# Antibody substitutions against a bacterial HIT domain-containing protein

Target, a bacterial HIT domain-containing protein: MKSVCSFKFHDVLIGSGLIVPISHRENVFDLTEDEWNTTFSLLKEVKALLDENLSPDGYNIGWNSSSYAGQHIMHAHLHVIPSFKDEPYAGKGIRYWIKNPKNKRGNIK

Starting antibody Fv, numbered sequentially along each chain: VH: QVQLQQWGAGLLKPSETLSLTCAVYGGSVKFHYWSWIRQPPGKGLEWIGEISPTGRLNYNPSLKSRVTMSVDTSKNQFSLKVSSVTAADTAVYFCARASAGFGEFDVWGKGTTVTVSS VL: QSVLTQPPSASGTPGQRVSISCSGSSSNIGEYYVWWYQQLPGTAPKLLIFYDDERPSGVPDRFSGSKSGTSASLAISGLRSEDEADYYCAAYDDTDDALVFGTGTKVTVL

Computed backbone of the complex, before any changes:
Amino acid sequence: MKSVCSFKFHDVLIGSGLIVPISHRENVFDLTEDEWNTTFSLLKEVKALLDENLSPDGYNIGWNSSSYAGQHIMHAHLHVIPSFKDEPYAGKGIRYWIKNPKNKRGNIK
Amino acid sequence: QVQLQQWGAGLLKPSETLSLTCAVYGGSVKFHYWSWIRQPPGKGLEWIGEISPTGRLNYNPSLKSRVTMSVDTSKNQFSLKVSSVTAADTAVYFCARASAGFGEFDVWGKGTTVTVSS
Amino acid sequence: QSVLTQPPSASGTPGQRVSISCSGSSSNIGEYYVWWYQQLPGTAPKLLIFYDDERPSGVPDRFSGSKSGTSASLAISGLRSEDEADYYCAAYDDTDDALVFGTGTKVTVL
Repeated sequence: MKSVCSFKFHDVLIGSGLIVPISHRENVFDLTEDEWNTTFSLLKEVKALLDENLSPDGYNIGWNSSSYAGQHIMHAHLHVIPSFKDEPYAGKGIRYWIKNPKNKRGNIK
Repeated sequence: QVQLQQWGAGLLKPSETLSLTCAVYGGSVKFHYWSWIRQPPGKGLEWIGEISPTGRLNYNPSLKSRVTMSVDTSKNQFSLKVSSVTAADTAVYFCARASAGFGEFDVWGKGTTVTVSS
Repeated sequence: QSVLTQPPSASGTPGQRVSISCSGSSSNIGEYYVWWYQQLPGTAPKLLIFYDDERPSGVPDRFSGSKSGTSASLAISGLRSEDEADYYCAAYDDTDDALVFGTGTKVTVL
């Protein structure tokens, strides 16, 4: 069975990585339906792998789309980041930082 | 820093099975993609196949009927077997780590010369 | 089987710019990322360029990759004697369902 996506491990953060299409796509909205469905299937396979080998306490999973949302490389990639109870920010989640009052937009008309 | 050390029998007769092993140091064979690439004398590179981190196998169709790749997680090694060898299988064989499927070989073994006698 | 075609050789004098073409098709380079590998004599290949035009840490910026349509190109500016090597492109091919290497280019520094 051909896979249209692959998993790329992070060099430094053990177990963390990216699900990426093998075709060139700039962001998540450019994925084909097959690539989207395969991303979900591969995510389940990667979760099983990481559960077995690292026993994480949870996961942060998400896309950044466009530079102002934190996409640094213009190739579509889904972040898969295992989380552990002994991390300084355990339990905060990625929305904690986005919802900080200091992140309020300026004068909206 | 990840390093790869490879070994196996270097001289074979036609119809024998080529068997090579690659040991992973400074990392785990359970993560990343693991591949074999070969290079006949004076010729270019040929991709043999890969093992995904989730255990999926992808082989070059030109070799698929004769190739078996496997992982031994207890020894932190991965292996290649090529059955029914001929003189055309004479080559330097490299093991490699890939950070993504179908390419991006960022760590390479030093190569093992395999000669199949006529 | 699909073939990525490279010129068999290219040459230049120190300081010059040398370009290596890699011709493919819509089933490989036209849809999928291109990798480049440098192979010094008697050694294993080394990743030189990934994702068409990205350089790994430690690869000098005088090496650059580009892609247009179904062709890719590796450029070496400021050519040095240590650049004398074989260079291979590579890409996934969806007709063969395999990674395909280019035919290889021997770069000679005169």

All structures and binding changes here are computed predictions, not laboratory measurements.

## 1. VH S99L + VL E31D

VH Ser99 rests on target Lys8, while VL Glu31 engages target Ser23, His24 and Arg25. What does S99L + E31D do?

The modelled interface improves, and this variant becomes the baseline. Leu99 still meets Lys8, perhaps covering its hydrocarbon stem better. The shorter Asp31 releases Ser23 but keeps the His24 backbone bond and Arg25 salt bridge. Either substitution could be responsible.

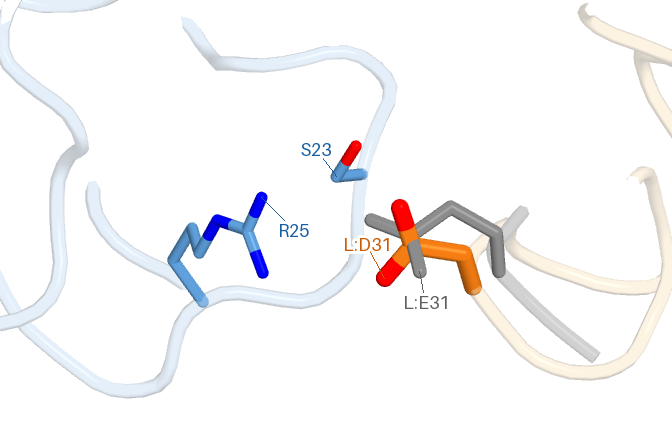
VL E31D, with the old side chain gray, the new one orange, and target Ser23 and Arg25 blue. The close-ups each come from a single predicted structure, whose polar contacts are dashed; the discussion ignores those that don't recur across predictions.

## 2. VH F31R

How does F31R fare, given that VH Phe31 lies against target Phe9 and Asn53?

It is predicted to be severely damaging. The model cannot place the antibody reliably, so new contacts are unknown. A charged group probably suits Phe9 poorly.

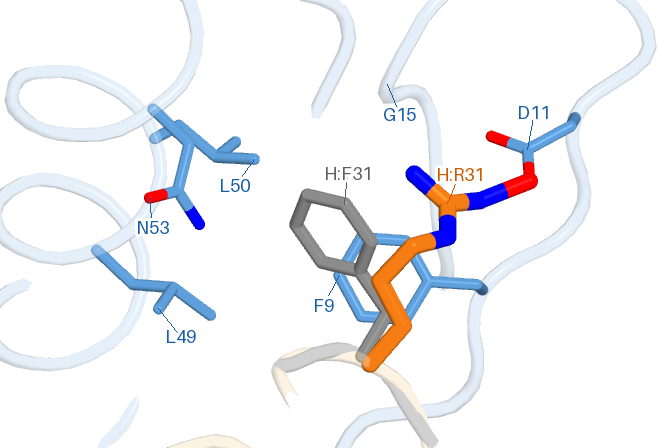
VH F31R near target Phe9, Leu49 and Asn53.

## 3. VH F31M + R56H

VH Phe31 touches target Phe9 and Asn53, and VH Arg56 forms a salt bridge with target Glu45. What follows from F31M + R56H?

The variant comes out behind in the prediction. Met31 retains only Phe9, and His56 offers Glu45 a hydrogen bond instead. Reduced packing and weaker charge attraction may both contribute.

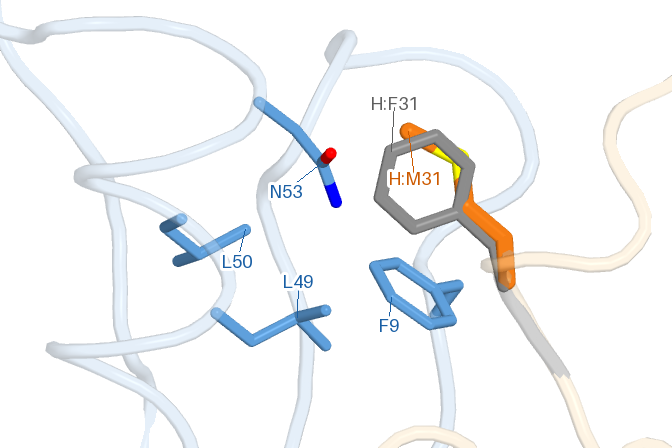
VH F31M beside target Phe9 and Asn53.

## 4. VL D31N + Y51S

VL Asp31 bonds to target His24 and pairs with target Arg25, while VL Tyr51 leans on target His75. What is the effect of D31N + Y51S?

The modelled interface deteriorates. Uncharged Asn31 keeps the backbone bond without the salt bridge, little Ser51 makes no consistent contact, and VL Tyr33 leaves target Ser23. Any of these losses could matter.

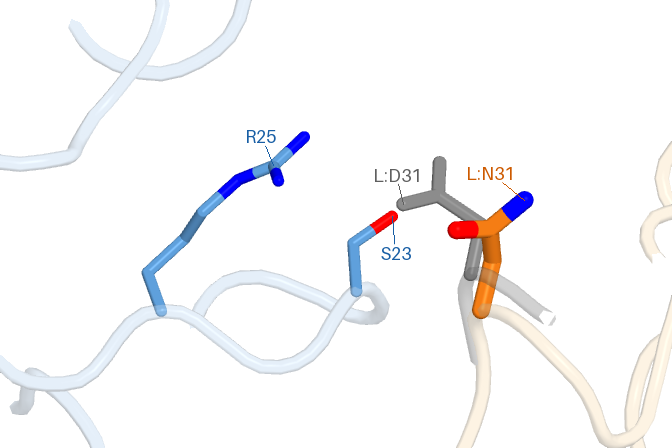
VL D31N with target Ser23 and Arg25.

## 5. VH A100N + VL D94W

VH Ala100 grazes target Ser6, as VL Asp94 does target Lys2. How does A100N + D94W compare with the baseline?

It is far less likely to bind, by the model, and no dependable arrangement emerges. The larger side chains might crowd the interface, but there are no contacts to confirm this.

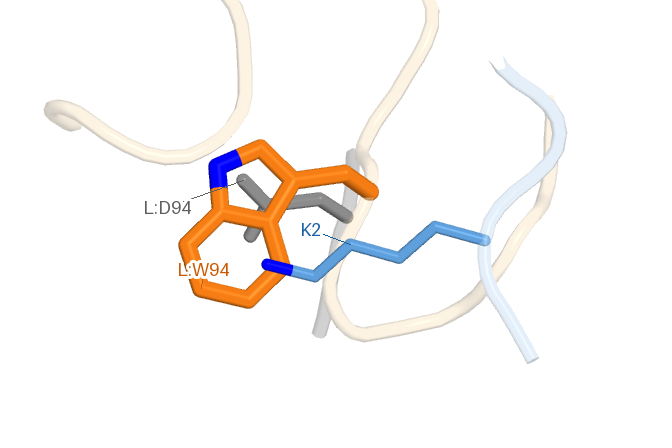
VL D94W near target Lys2, with the variant overlaid on the earlier design's pose.

## 6. VH A100T

What happens when A100T alone replaces the VH alanine that skims target Ser6?

The substitution is predicted to be neutral and is not kept. Thr100 finds no lasting partner, suggesting that a slightly larger side chain fits but adds nothing.

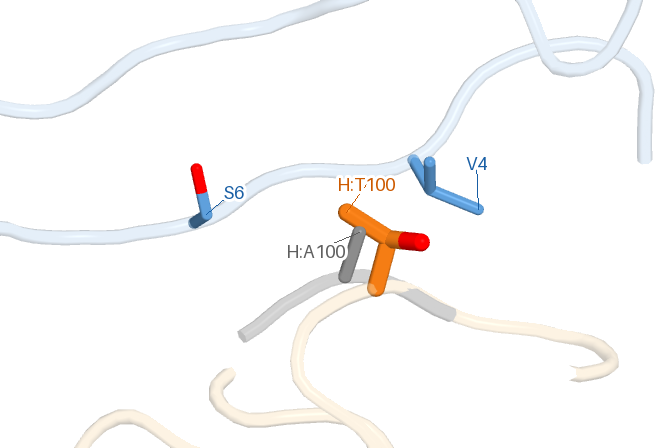
VH A100T beside target Val4 and Ser6.

## 7. VH T54F

VH Thr54 touches and hydrogen-bonds to target Glu45. What does T54F bring?

It is predicted to be beneficial and joins the baseline. Phe54 gives up the hydrogen bond but reaches target Phe7, Leu42, Glu45, Val46 and Leu49. Burying this largely hydrophobic patch probably outweighs the polar bond. Elsewhere, VH Phe31 gains target Leu49 and VL Glu54 gains target Ile73, while VH Tyr33 loses its packing against target Ser6.

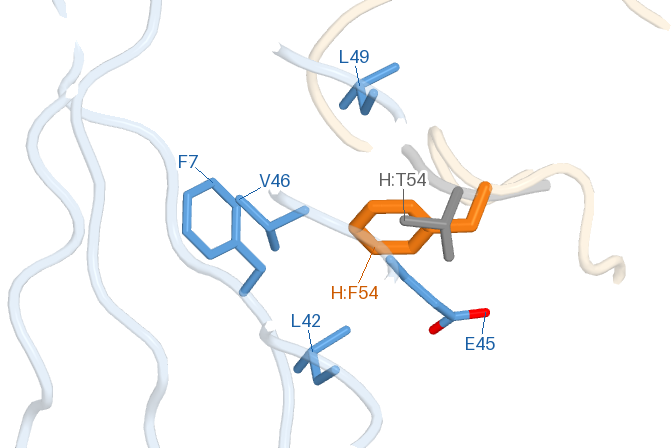
VH T54F among target Phe7, Leu42, Glu45, Val46 and Leu49.

## 8. VH P53F + L99D

VH Pro53 sits against target Phe9, while VH Leu99 covers target Lys8 and bonds to the Phe9 backbone. Where does P53F + L99D land?

It comes out far behind in the prediction. Phe53 invades the patch held by VH Phe54, which loses target Val46 and Leu49, and VH Arg56 parts from target Glu45. Asp99 forms a salt bridge with Lys8 but loses the backbone bond. Competition between the rings may be part of the cost.

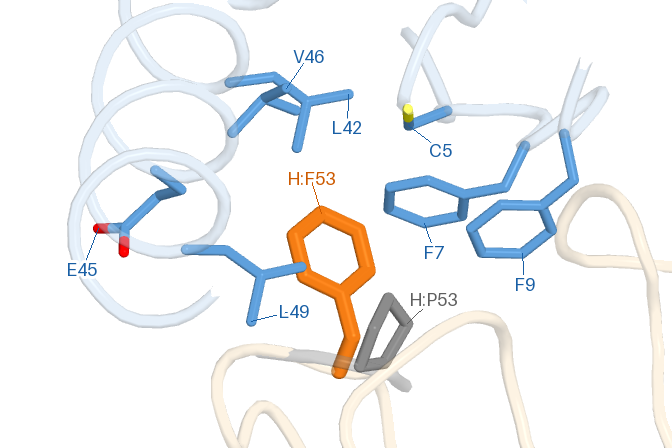
VH P53F among target Phe7, Phe9, Val46 and Leu49.

## 9. VH F54L + VL D31R

VH Phe54 spans the hydrophobic patch, and the VL Asp31 backbone now bonds to target Ser23 and His24. What comes of F54L + D31R?

The modelled interface deteriorates sharply. Leu54 reaches only target Glu45 and Leu49, and Arg31 keeps just the His24 bond. Leucine may underfill the patch, while arginine may be repelled by target Arg25.

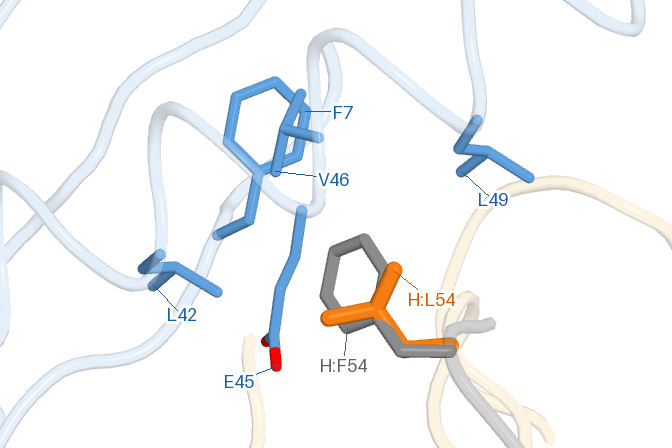
VH F54L with target Phe7, Glu45 and Leu49.

## 10. VH L99N

VH Leu99 contacts target Lys8 and the backbone of target Phe9. How does the model respond to L99N?

The substitution is predicted to be tolerated, with no gain, so leucine stays. Asn99 loses the Lys8 packing but preserves the backbone bond. New contacts may compensate, including VL Tyr51 with Lys8 and VH Tyr33 with Phe9.

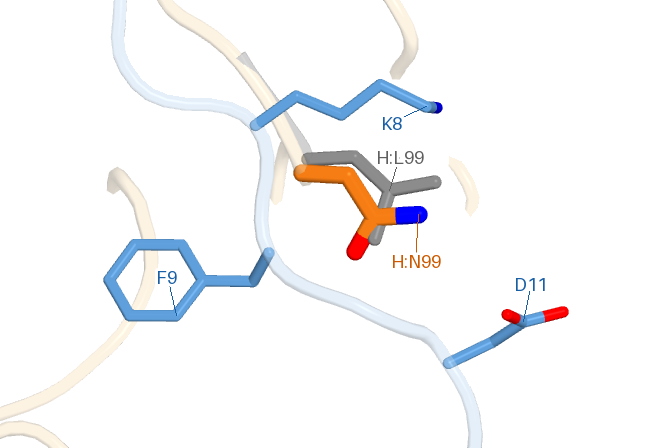
VH L99N near target Lys8, Phe9 and Asp11.

## 11. VH R97H + VL Y92F

VH Arg97 has no regular target partner, and VL Tyr92 touches target Ile22. What does R97H + Y92F do?

This variant is less likely to bind, by the model. His97 is likewise unengaged and Phe92 keeps Ile22, although VL Asp31 loses its bond to target His24. Contacts at the substituted positions do not explain the decline.

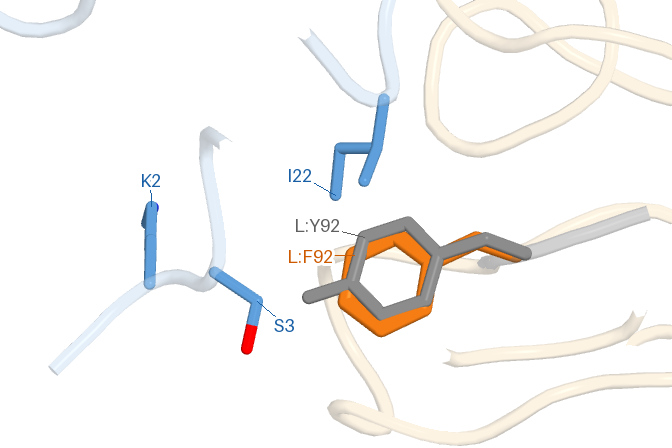
VL Y92F with target Lys2, Ser3 and Ile22.

## 12. VH P53I + VL Y33S

VH Pro53 meets target Phe9, while VL Tyr33 contacts target Ile22 through Arg25 and His75. How does P53I + Y33S fare?

The pair is predicted to be deleterious. Ile53 adds target Leu49 as VH Phe31 loses it. Ser33 only brushes the target, and VL Asp31 loses its bond to target His24. Removing tyrosine's broad packing and hydrogen bonds is a plausible cause, though it is not isolated.

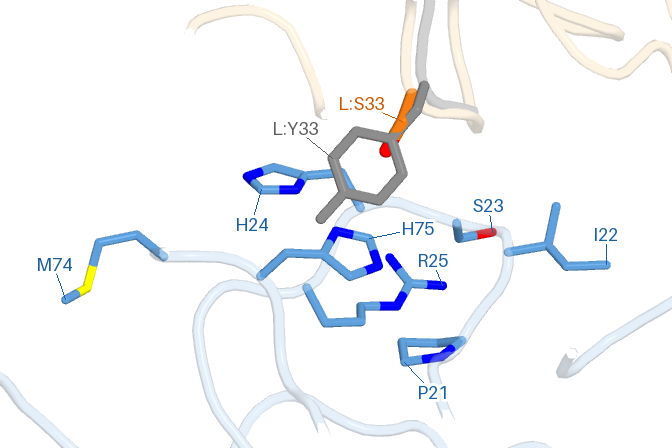
VL Y33S facing target Ile22, His24, Arg25 and His75.

## 13. VH F54S + VL Y32Q

With VH Phe54 on the hydrophobic patch and VL Tyr32 against target Ile22 and Ser23, what follows from F54S + Y32Q?

The prediction puts it behind the baseline. Ser54 hydrogen-bonds to target Glu45, and Gln32 bonds to Ser23 but leaves Ile22. These polar bonds apparently cannot repay the lost nonpolar burial.

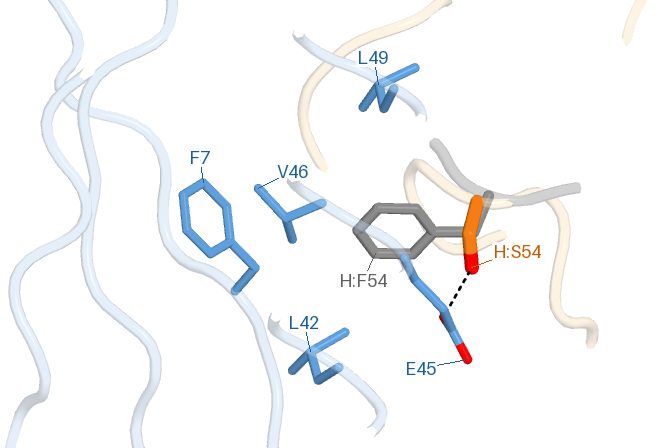
VH F54S near target Phe7, Glu45 and Leu49.

## 14. VH F54R + VL D31E

VH Phe54 covers the same patch, and VL Asp31 bonds to target Ser23 and His24. What is the result of F54R + D31E?

It is predicted to be strongly deleterious. Arg54 holds only target Leu49 and the backbone of target Glu45, and VH Asp106 nears the similarly charged target Asp11. Glu31 restores the salt bridge to target Arg25, so suspicion falls mainly on replacing the ring with a charge.

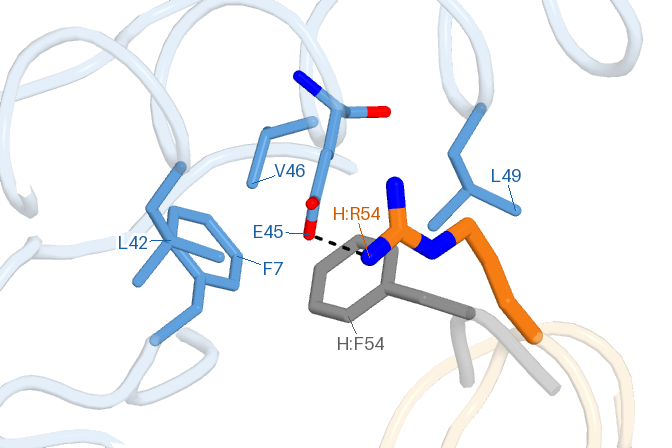
VH F54R among target Phe7, Glu45, Val46 and Leu49.

## 15. VH Y33H + VL D94T

VH Tyr33 hydrogen-bonds to target Ser6 and the backbone of target Phe7, while VL Asp94 just reaches target Lys2. How does Y33H + D94T compare?

By the model, it is much less likely to bind, and its placement is uncertain. Histidine may be too short to reproduce tyrosine's bonds, though losing the negative charge near Lys2 could also matter.

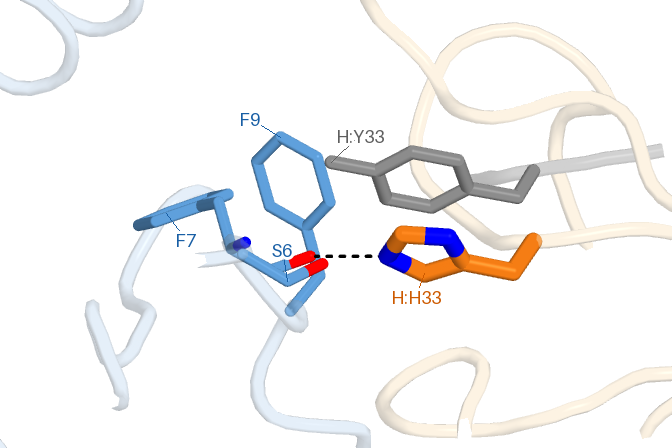
VH Y33H beside target Ser6, Phe7 and Phe9.

## 16. VH H32Y + G101P

VH His32 rests on target Phe9, and the VH Gly101 backbone bonds to target Ser6. What does H32Y + G101P bring?

The variant comes out ahead in the prediction and becomes the baseline. Tyr32 adds a bond to the backbone of target His10, while Pro101 lies against Ser6 and may stiffen its loop. VH Tyr33 and Pro53 also gain packing, although VH Lys30 and VL Asp31 lose bonds to target Asn53 and His24, respectively.

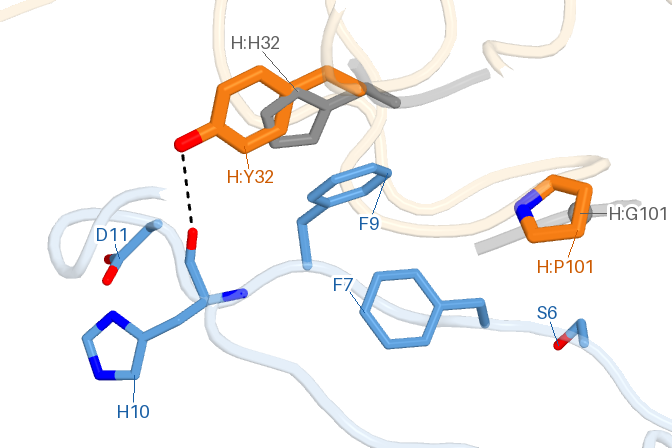
VH H32Y + G101P with target Ser6, Phe9 and His10.

## 17. VH P53A + VL Y51F

VH Pro53 now touches target Phe9 and Leu49, and VL Tyr51 touches target Lys8 and His75. What comes of P53A + Y51F?

The pair is predicted to be advantageous and is carried forward. Ala53 keeps Leu49 and cedes Phe9 to VH Phe54. Phe51 adds target Val20 and Ile73, and its backbone bonds to His75. Alanine may make room for its neighbor, while a ring without a hydroxyl may better suit those nonpolar partners.

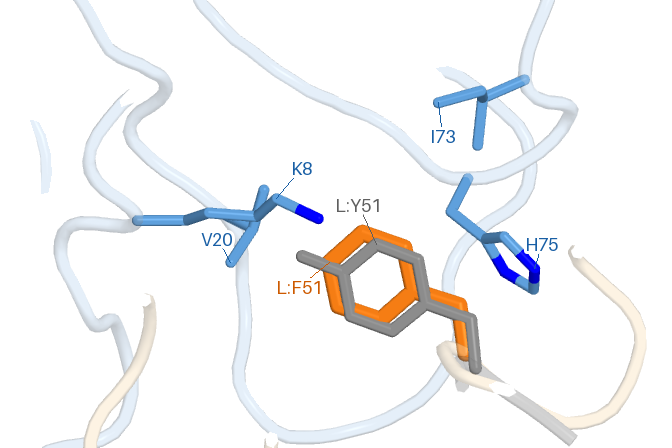
VL Y51F among target Lys8, Val20, Ile73 and His75.

## 18. VH Y32H + VL D31E

VH Tyr32 engages target Phe9 and His10, and VL Asp31 bonds to target Ser23. What happens with Y32H + D31E?

The modelled interface is essentially unchanged, and the baseline stands. His32 makes the same contacts as tyrosine, and Glu31 still bonds to Ser23. Both restore starting residues, hinting that the earlier gains owed more to VH S99L and G101P, though neither was tested alone.

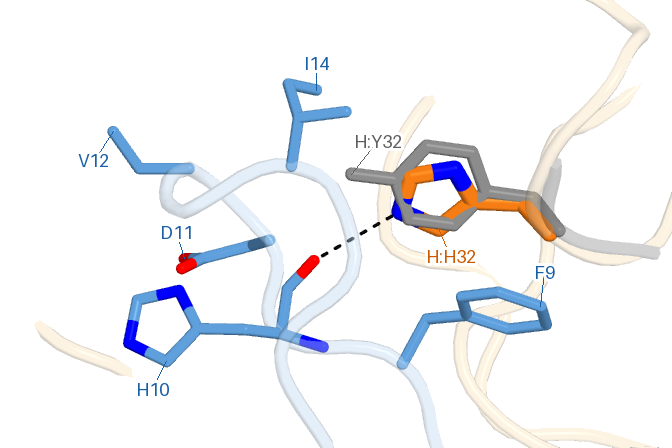
VH Y32H near target Phe9, His10 and Asp11.

## What this target wants from a binder

The best design carries VH H32Y + P53A + T54F + S99L + G101P and VL E31D + Y51F. It comes out far ahead of the start in the prediction, with a confidently modelled interface.

Final design: VH: QVQLQQWGAGLLKPSETLSLTCAVYGGSVKFYYWSWIRQPPGKGLEWIGEISAFGRLNYNPSLKSRVTMSVDTSKNQFSLKVSSVTAADTAVYFCARALAPFGEFDVWGKGTTVTVSS VL: QSVLTQPPSASGTPGQRVSISCSGSSSNIGDYYVWWYQQLPGTAPKLLIFFDDERPSGVPDRFSGSKSGTSASLAISGLRSEDEADYYCAAYDDTDDALVFGTGTKVTVL

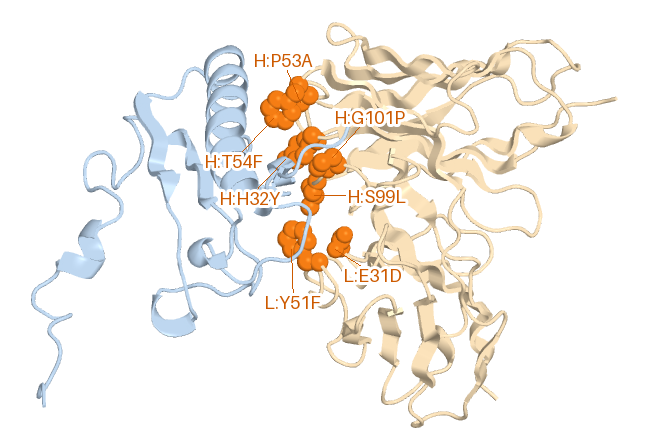
The final complex, with the target pale blue, the binder pale orange and side chains changed from the start as orange spheres.

The predictions favor aromatic rings on the target's nonpolar surfaces. The clearest cases are VH Phe54, against target Phe7, Val46 and Leu49, and VH Phe31, against target Phe9. Paired substitutions also support VL Tyr33 and Phe51 around target His75, VL Tyr32 on target Ile22, and VH Tyr33 reaching the backbone of target Phe7.

Around these rings, the model favors a small residue at VH 53 and a VH loop that follows target Ser6 through Phe9, with Pro101 on Ser6, Glu104 pairing with Lys8 and position 99 bonding to the Phe9 backbone. There is latitude for leucine or asparagine at VH 99, tyrosine or histidine at VH 32, and either acid at VL 31.

The predictions argue against shrinking the key rings or replacing them with charges, crowding VH Phe54 with a bulky neighbor, and trading broad hydrophobic contact for a polar bond.